# Minibinder variants against a bS18 acetyltransferase

The starting design was a 94-residue helical minibinder that rested its first and fourth helices against the target, [ribosomal protein bS18]-alanine N-acetyltransferase from Bacillales.

Target sequence: MVLDDIDEVLLIERDAFTTPWEREAFETELTKNQFACYYVVVVDGKVVGYCGLWKVVDEAQITNVAVASEYRGQSYGESLMRYVMEWLKALGVVSLSLEVRVSNTPAQSLYQKLGFRKAGIRKNYYADNQEDAWVMWVKLNDNDTSN

Starting design: GPKKKEAYEGIQRLMVKLMYAAKDGYKKEDGEELEAQVASLDAFVNEVASDNPLYKELVDLSKAQAKAVRTGDKAAYKKAESDWQDVFKKLQAQ

The two are predicted to dock like this:
């Protein structure tokens, strides 16, 4: 993701989230946050999805993942996640985690298909309705040497 | 050595925890827990990295961030976060 992508990402963000980030937050992430990595899915020259994560040492955690509503159900979310997981694995990242609403069964099913397992619950995690979050986790590398 | 590498990595891991606490809406309980974790890291940094003042600067900025999370002070948090990133760049350049 580059600065020029932000306008299209904002449209998806505002459609996908009840408390969307503003342009300035994305600009700060792309220019000042040394841990941030952002990816976009482009179809026919149009940004249709994105994924943001924070990578620290050999661990990563998803901050945002969204697909434009008119492109959902076409496996773009799965393809994006598989690409990101392969990229992280190539960088030596050994684990990836995320939070997901307990009510978001489609996302939970996708993450389970990708190999994520439920690792815990964060109570009252989402500010809009005080919904709990599943914490889900996946191991990216079985060849990890002892550190 | 290995303890100093542990401090270097621990500083980064704590920073990302602070960033998540801010993203989660500055919950007081998260700030209290993170203030305790910063105190533990401070003690460790003083033991194993006292020869490099940038480590202590980063921990002090993490203290300011954790306090800002506990008190819900978004402006104080954002200033400390920005300063942390600048100081960390200096450390990396060594």
């Amino acid at each position: 993701m580059v600065l020029d992508d932000i306008d299209e990402v904002l449209l998806i963000e505002r459609d996908a989230f009840t408390t969307p980030w503003e342009r300035e937050a994305f600009e700060t992430e792309l220019t000042k946050n040394q841990f941030a990595c952002y990816y976009v899915v482009v179809v026919d020259g149009k940004v249709v999805g994105y994924c943001g994560l924070w990578k620290v040492v050999d661990e990563a955690q998803i901050t945002n993942v969204a697909v434009a509503s008119e492109y959902r159900g076409q496996s773009y979310g799965e393809s994006l996640m598989r690409y990101v997981m392969e990229w992280l694995k190539a960088l030596g990242v050994v684990s990836l985690s995320l939070e997901v609403r307990v009510s978001n069964t489609p996302a939970q099913s996708l993450y389970q298909k990708l190999g994520f397992r439920k690792a815990g619950i964060r109570k009252n995690y989402y500010a809009d309705n005080q919904e709990d979050a599943w914490v889900m986790w996946v191991k990216l590398n079985d060849n990890d040497t002892s550190n | 050595g290995p303890k100093k590498k542990e401090a270097y990595e621990g500083i980064q891991r704590l920073m990302v925890k602070l960033m998540y606490a801010a993203k989660d809406g500055y919950k007081k309980e998260d700030g209290e827990e993170l203030e305790a974790q910063v105190a533990s890291l401070d003690a460790f940094v003083n033991e194993v990295a006292s020869d490099n003042p940038l480590y202590k600067e980063l921990v002090d900025l993490s203290k300011a961030q954790a306090k800002a999370v506990r008190t819900g002070d978004k402006a104080a948090y954002k200033k400390a976060e920005s300063d942390w990133q600048d100081v960390f760049k200096k450390l990396q350049a060594q």

On binder helix 1, Q12, M15, V16 and M19 gathered around target F35, with V16, M19 and Y20 also meeting target W54. Salt bridges flanked this patch, joining binder R13 to target D58 and E59, and binder D24 to target R122. Helix 4 lay against target Q34 and F35.

No experiments stand behind these structures or binding outcomes; all are computed predictions. Each variant carried one binder mutation and was compared with its parent, the best design up to that point.

## K23F

The thing to know about K23F is that it left the predicted interaction about as strong as before. On helix 1, lysine had rested against target T63, whereas phenylalanine met target W21 and W54. A hydrogen bond to target Y125 also passed from binder D24 to Y20. These exchanges apparently balanced out, and K23 stayed.

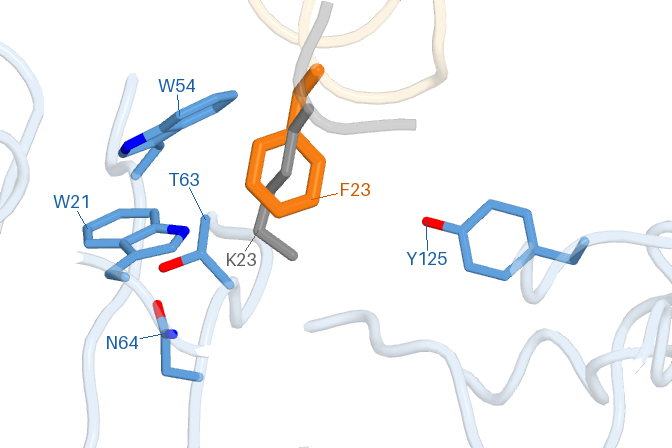
K23F, with the old side chain in gray, the new one in orange, and target residues including W21, W54 and T63 in blue. In every panel, a dashed line is a polar contact in that particular model; a bond that most other predictions lack is treated as absent in the text.

## Q12E

The predicted affinity conferred by Q12E roughly equalled the parent's. Glutamate matches glutamine in length and lay against target F35 as glutamine had, suggesting that this helix 1 site could tolerate a negative charge. The mutation was not kept.

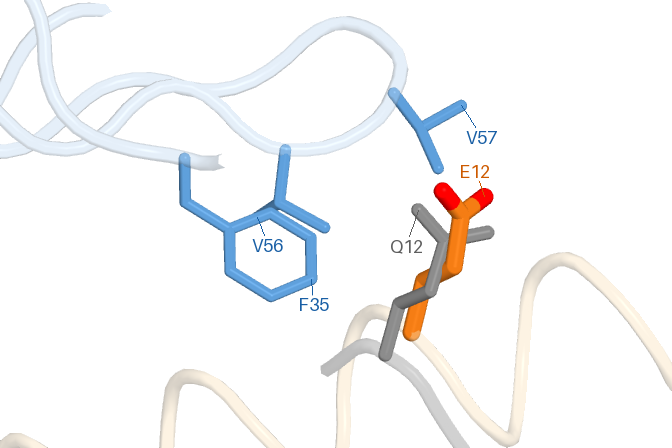
Q12E beside target F35, V56 and V57.

## M15I

The change to M15I made the modelled hold neither tighter nor looser. Isoleucine preserved the hydrophobic contact with target F35. Binder Q12 additionally reached target V57, and binder K23 reached target W54, without evident benefit. The parent was unchanged.

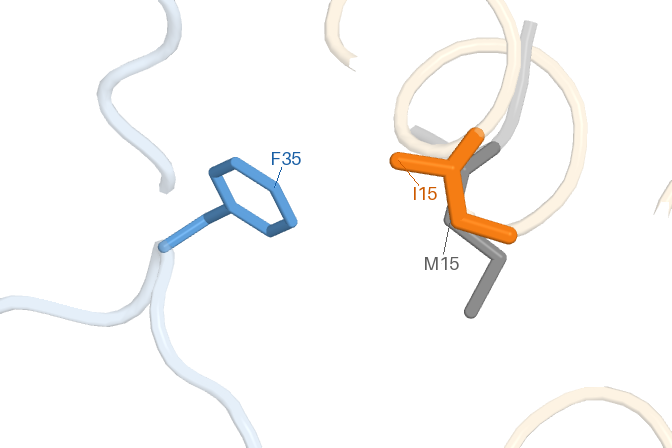
M15I next to target F35.

## Q12D

With Q12D, predicted binding came out far weaker than for the parent. Glutamine had leaned on target F35, but the variant could not be placed reliably. Since glutamate was tolerated, charge alone is an unlikely cause; aspartate's shorter reach or poorer fit in helices is more plausible. Q12 was retained.

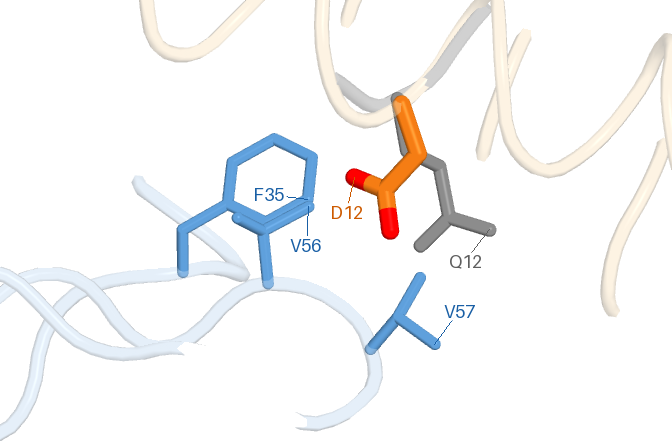
Q12D laid onto the parent's pose, with target F35, V56 and V57.

## D24E

D24E left the computed strength of the interaction essentially alone. Aspartate had formed a salt bridge with target R122 and a hydrogen bond with target Y125. The longer glutamate kept only the packing against that tyrosine, while binder K23 picked up target W54. Those polar links therefore seemed dispensable in this parent, though the mutation was not adopted.

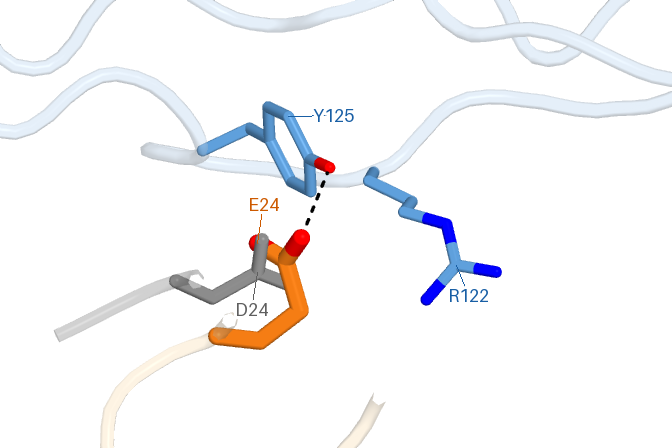
D24E with target R122 and Y125.

## R13M

The expected affinity with R13M trailed the parent's. Arginine had lain against target V57 while pairing with the acidic target residues D58 and E59. Methionine cannot form salt bridges, which may explain the decline, although no dependable binding geometry emerged to confirm it. R13 stayed.

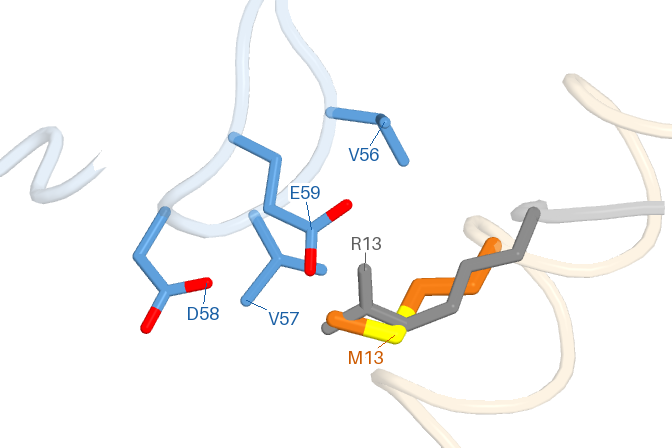
R13M near target V57, D58 and E59.

## E9L

The effect of E9L on the predicted hold was a marked loosening. Glutamate, on helix 1, had touched target V57, and the variant's placement was uncertain. Leucine would ordinarily suit a valine neighbour, so that contact does not explain the loss. The mutation was dropped.

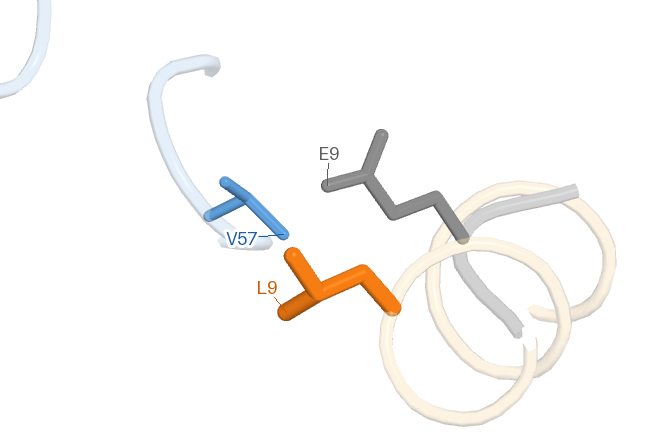
E9L beside target V57.

## M19V

With M19V, modelled binding was far weaker than for the parent. Methionine had spanned target F35 and W54, while the variant had no trustworthy docked position. Valine is shorter, branched near the backbone and less comfortable in helices, so it may have failed to fill the space by these rings. M19 was kept.

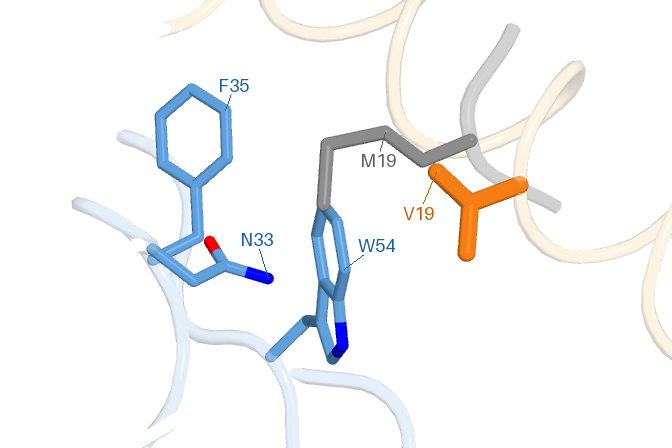
M19V with target N33, F35 and W54.

## F88H

F88H made little difference to the predicted interaction. On helix 4, phenylalanine had only grazed target Q34, whereas histidine settled against it and formed a hydrogen bond. Binder V16 lost contact with target W54, possibly offsetting the gain. The parent stood.

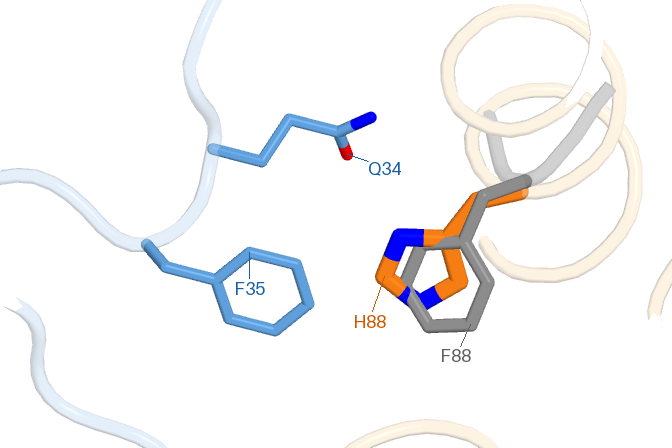
F88H near target Q34 and F35.

## Q85H

The computed affinity with Q85H about matched the parent's. This helix 4 position gave up side-chain and backbone hydrogen bonds to target Q34, and the histidine instead lay against target K32, N33 and F35. Packing apparently substituted for hydrogen bonding, and the mutation was not carried forward.

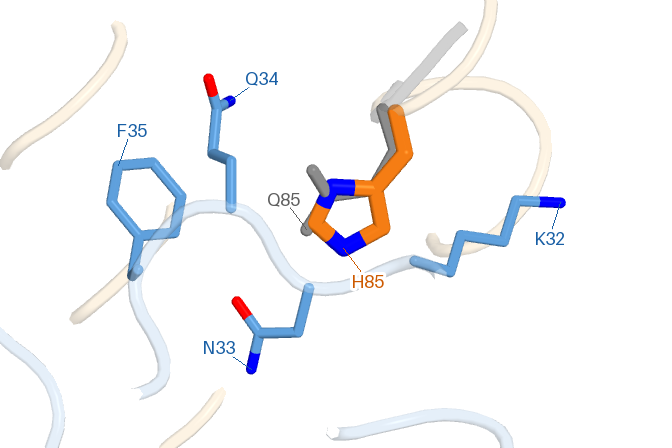
Q85H alongside target K32, N33, Q34 and F35.

## Q92N

The change to Q92N tightened the predicted hold. Glutamine on helix 4 had hydrogen-bonded to target Q34, which the shorter asparagine scarcely reached. Binder Q85 gained packing and a hydrogen bond with target N33, while binder V16 lost target W54 and binder D24 lost target Y125. Helix 4 may have settled more favorably, but these mixed changes give no clear explanation. This variant became the parent.

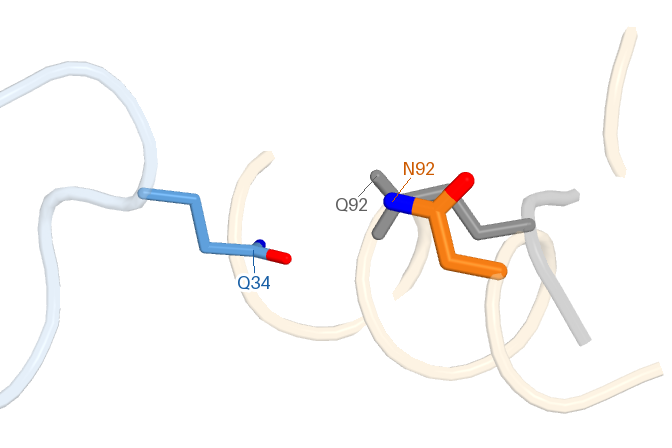
Q92N beside target Q34.

## Y20K

With Y20K, predicted binding came out far stronger than for the Q92N parent. Tyrosine had rested on target W54 and Q61 and hydrogen-bonded to the latter's backbone. Lysine instead formed a salt bridge with target E99 and a hydrogen bond with target Y125. Further along helix 1, K23 gained target W54 and D24 recovered its contacts with target Y125. A long, positive side chain probably suited this site by reaching an acidic strand residue that tyrosine had left unused. The mutation joined Q92N in the parent.

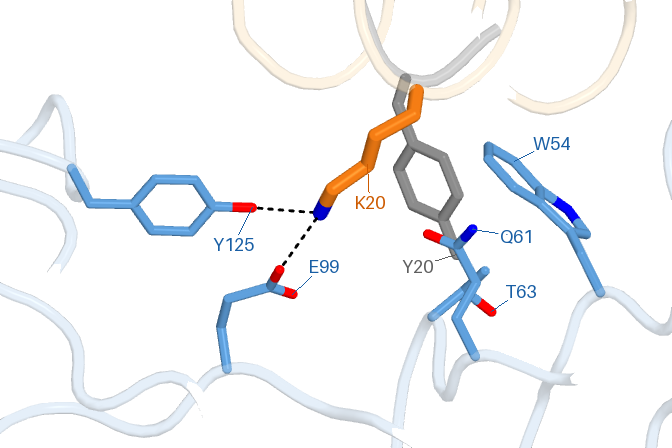
Y20K among target W54, Q61, T63, E99 and Y125.

## M15H

The thing to know about M15H is that it strengthened the modelled interaction. Histidine lay against target F35, as methionine had, and binder F88 now met that ring too. Isoleucine had been neutral here, albeit in an earlier parent, so a flat ring may organize this aromatic cluster better than an aliphatic chain. M15H was carried forward with Y20K and Q92N.

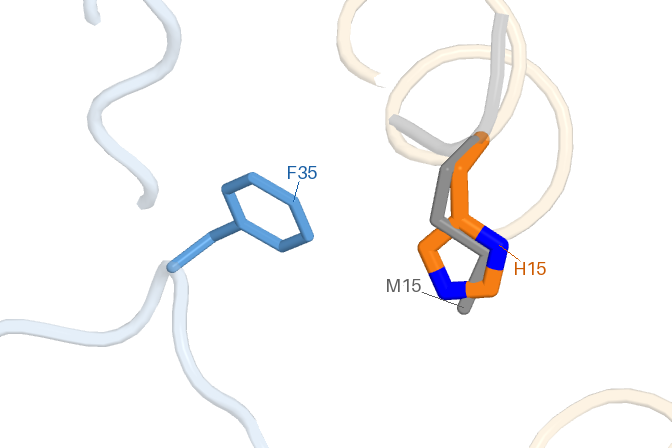
M15H next to target F35.

## D30Y

The predicted affinity conferred by D30Y was level with the parent's. Aspartate on helix 2 had paired with target R122, whereas tyrosine found no lasting partner on the target. Binder D24 also lost its bridge to that arginine, and binder S82 its hydrogen bond to target K32. Binder K27 gained a hydrogen bond to the backbone of target N124, perhaps compensating in part. D30 stayed.

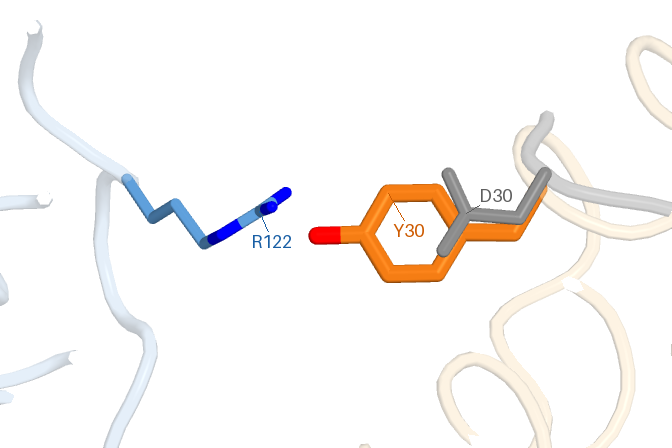
D30Y near target R122.

## K20Q

The effect of K20Q was a much looser computed hold. Glutamine kept the hydrogen bond to target Y125, added one to target Q61 and removed a positive charge from beside target R122. However, the salt bridge to target E99 disappeared, as did the contact between binder V16 and target W54. Together with the tyrosine comparison, this suggested that charge pairing mattered more here than neutral hydrogen bonds. K20 was retained.

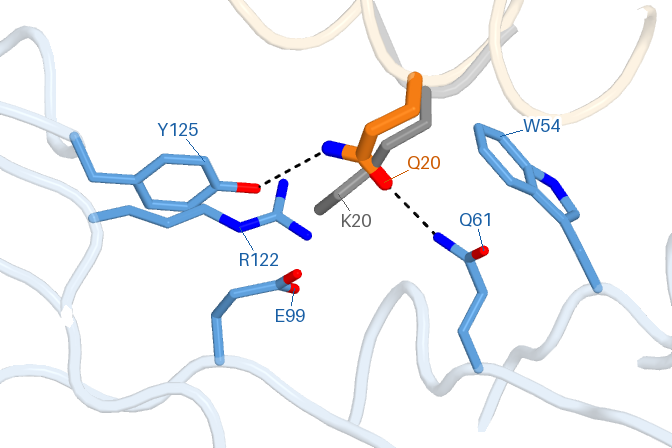
K20Q among target W54, Q61, E99, R122 and Y125.

## M15H, Y20K and Q92N together

The best design overall carried these three mutations. It was predicted to bind far better than the starting design, and its interface was modelled with confidence.

Final design: GPKKKEAYEGIQRLHVKLMKAAKDGYKKEDGEELEAQVASLDAFVNEVASDNPLYKELVDLSKAQAKAVRTGDKAAYKKAESDWQDVFKKLNAQ

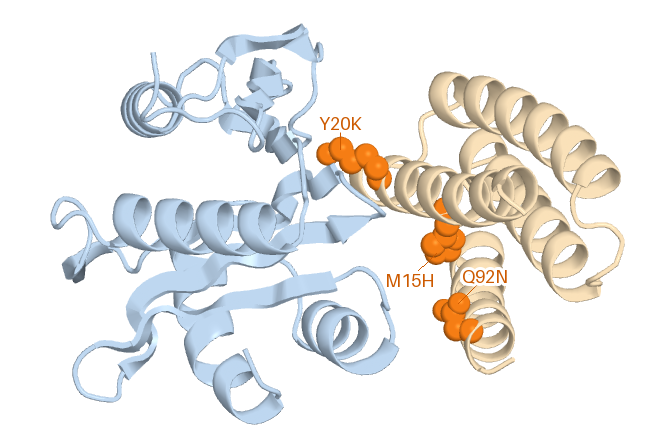
The final complex, with the target in pale blue, the binder in pale orange, and the M15H, Y20K and Q92N side chains as orange spheres.

The predictions favored a helix that covered target F35 and W54, with complementary charges on either side. At the aromatic patch, this meant glutamine or glutamate at binder position 12, histidine at 15 and a long, flexible methionine at 19, supported by the untested V16 and W84. On the flanks, it meant positive side chains: lysine at 20 for target E99, and arginine at 13 for target D58 and E59.

On helix 4, near the target's N33 to F35 loop, the predictions preferred asparagine to glutamine at 92 and tolerated histidine at 85 or 88. Binder positions 23, 24 and 30 also accepted the replacements tried, even when salt bridges to target R122 were lost. The changes to avoid, by these predictions, were aspartate at 12, valine at 19, leucine in place of E9, and removal of the positive charge at 13 or 20.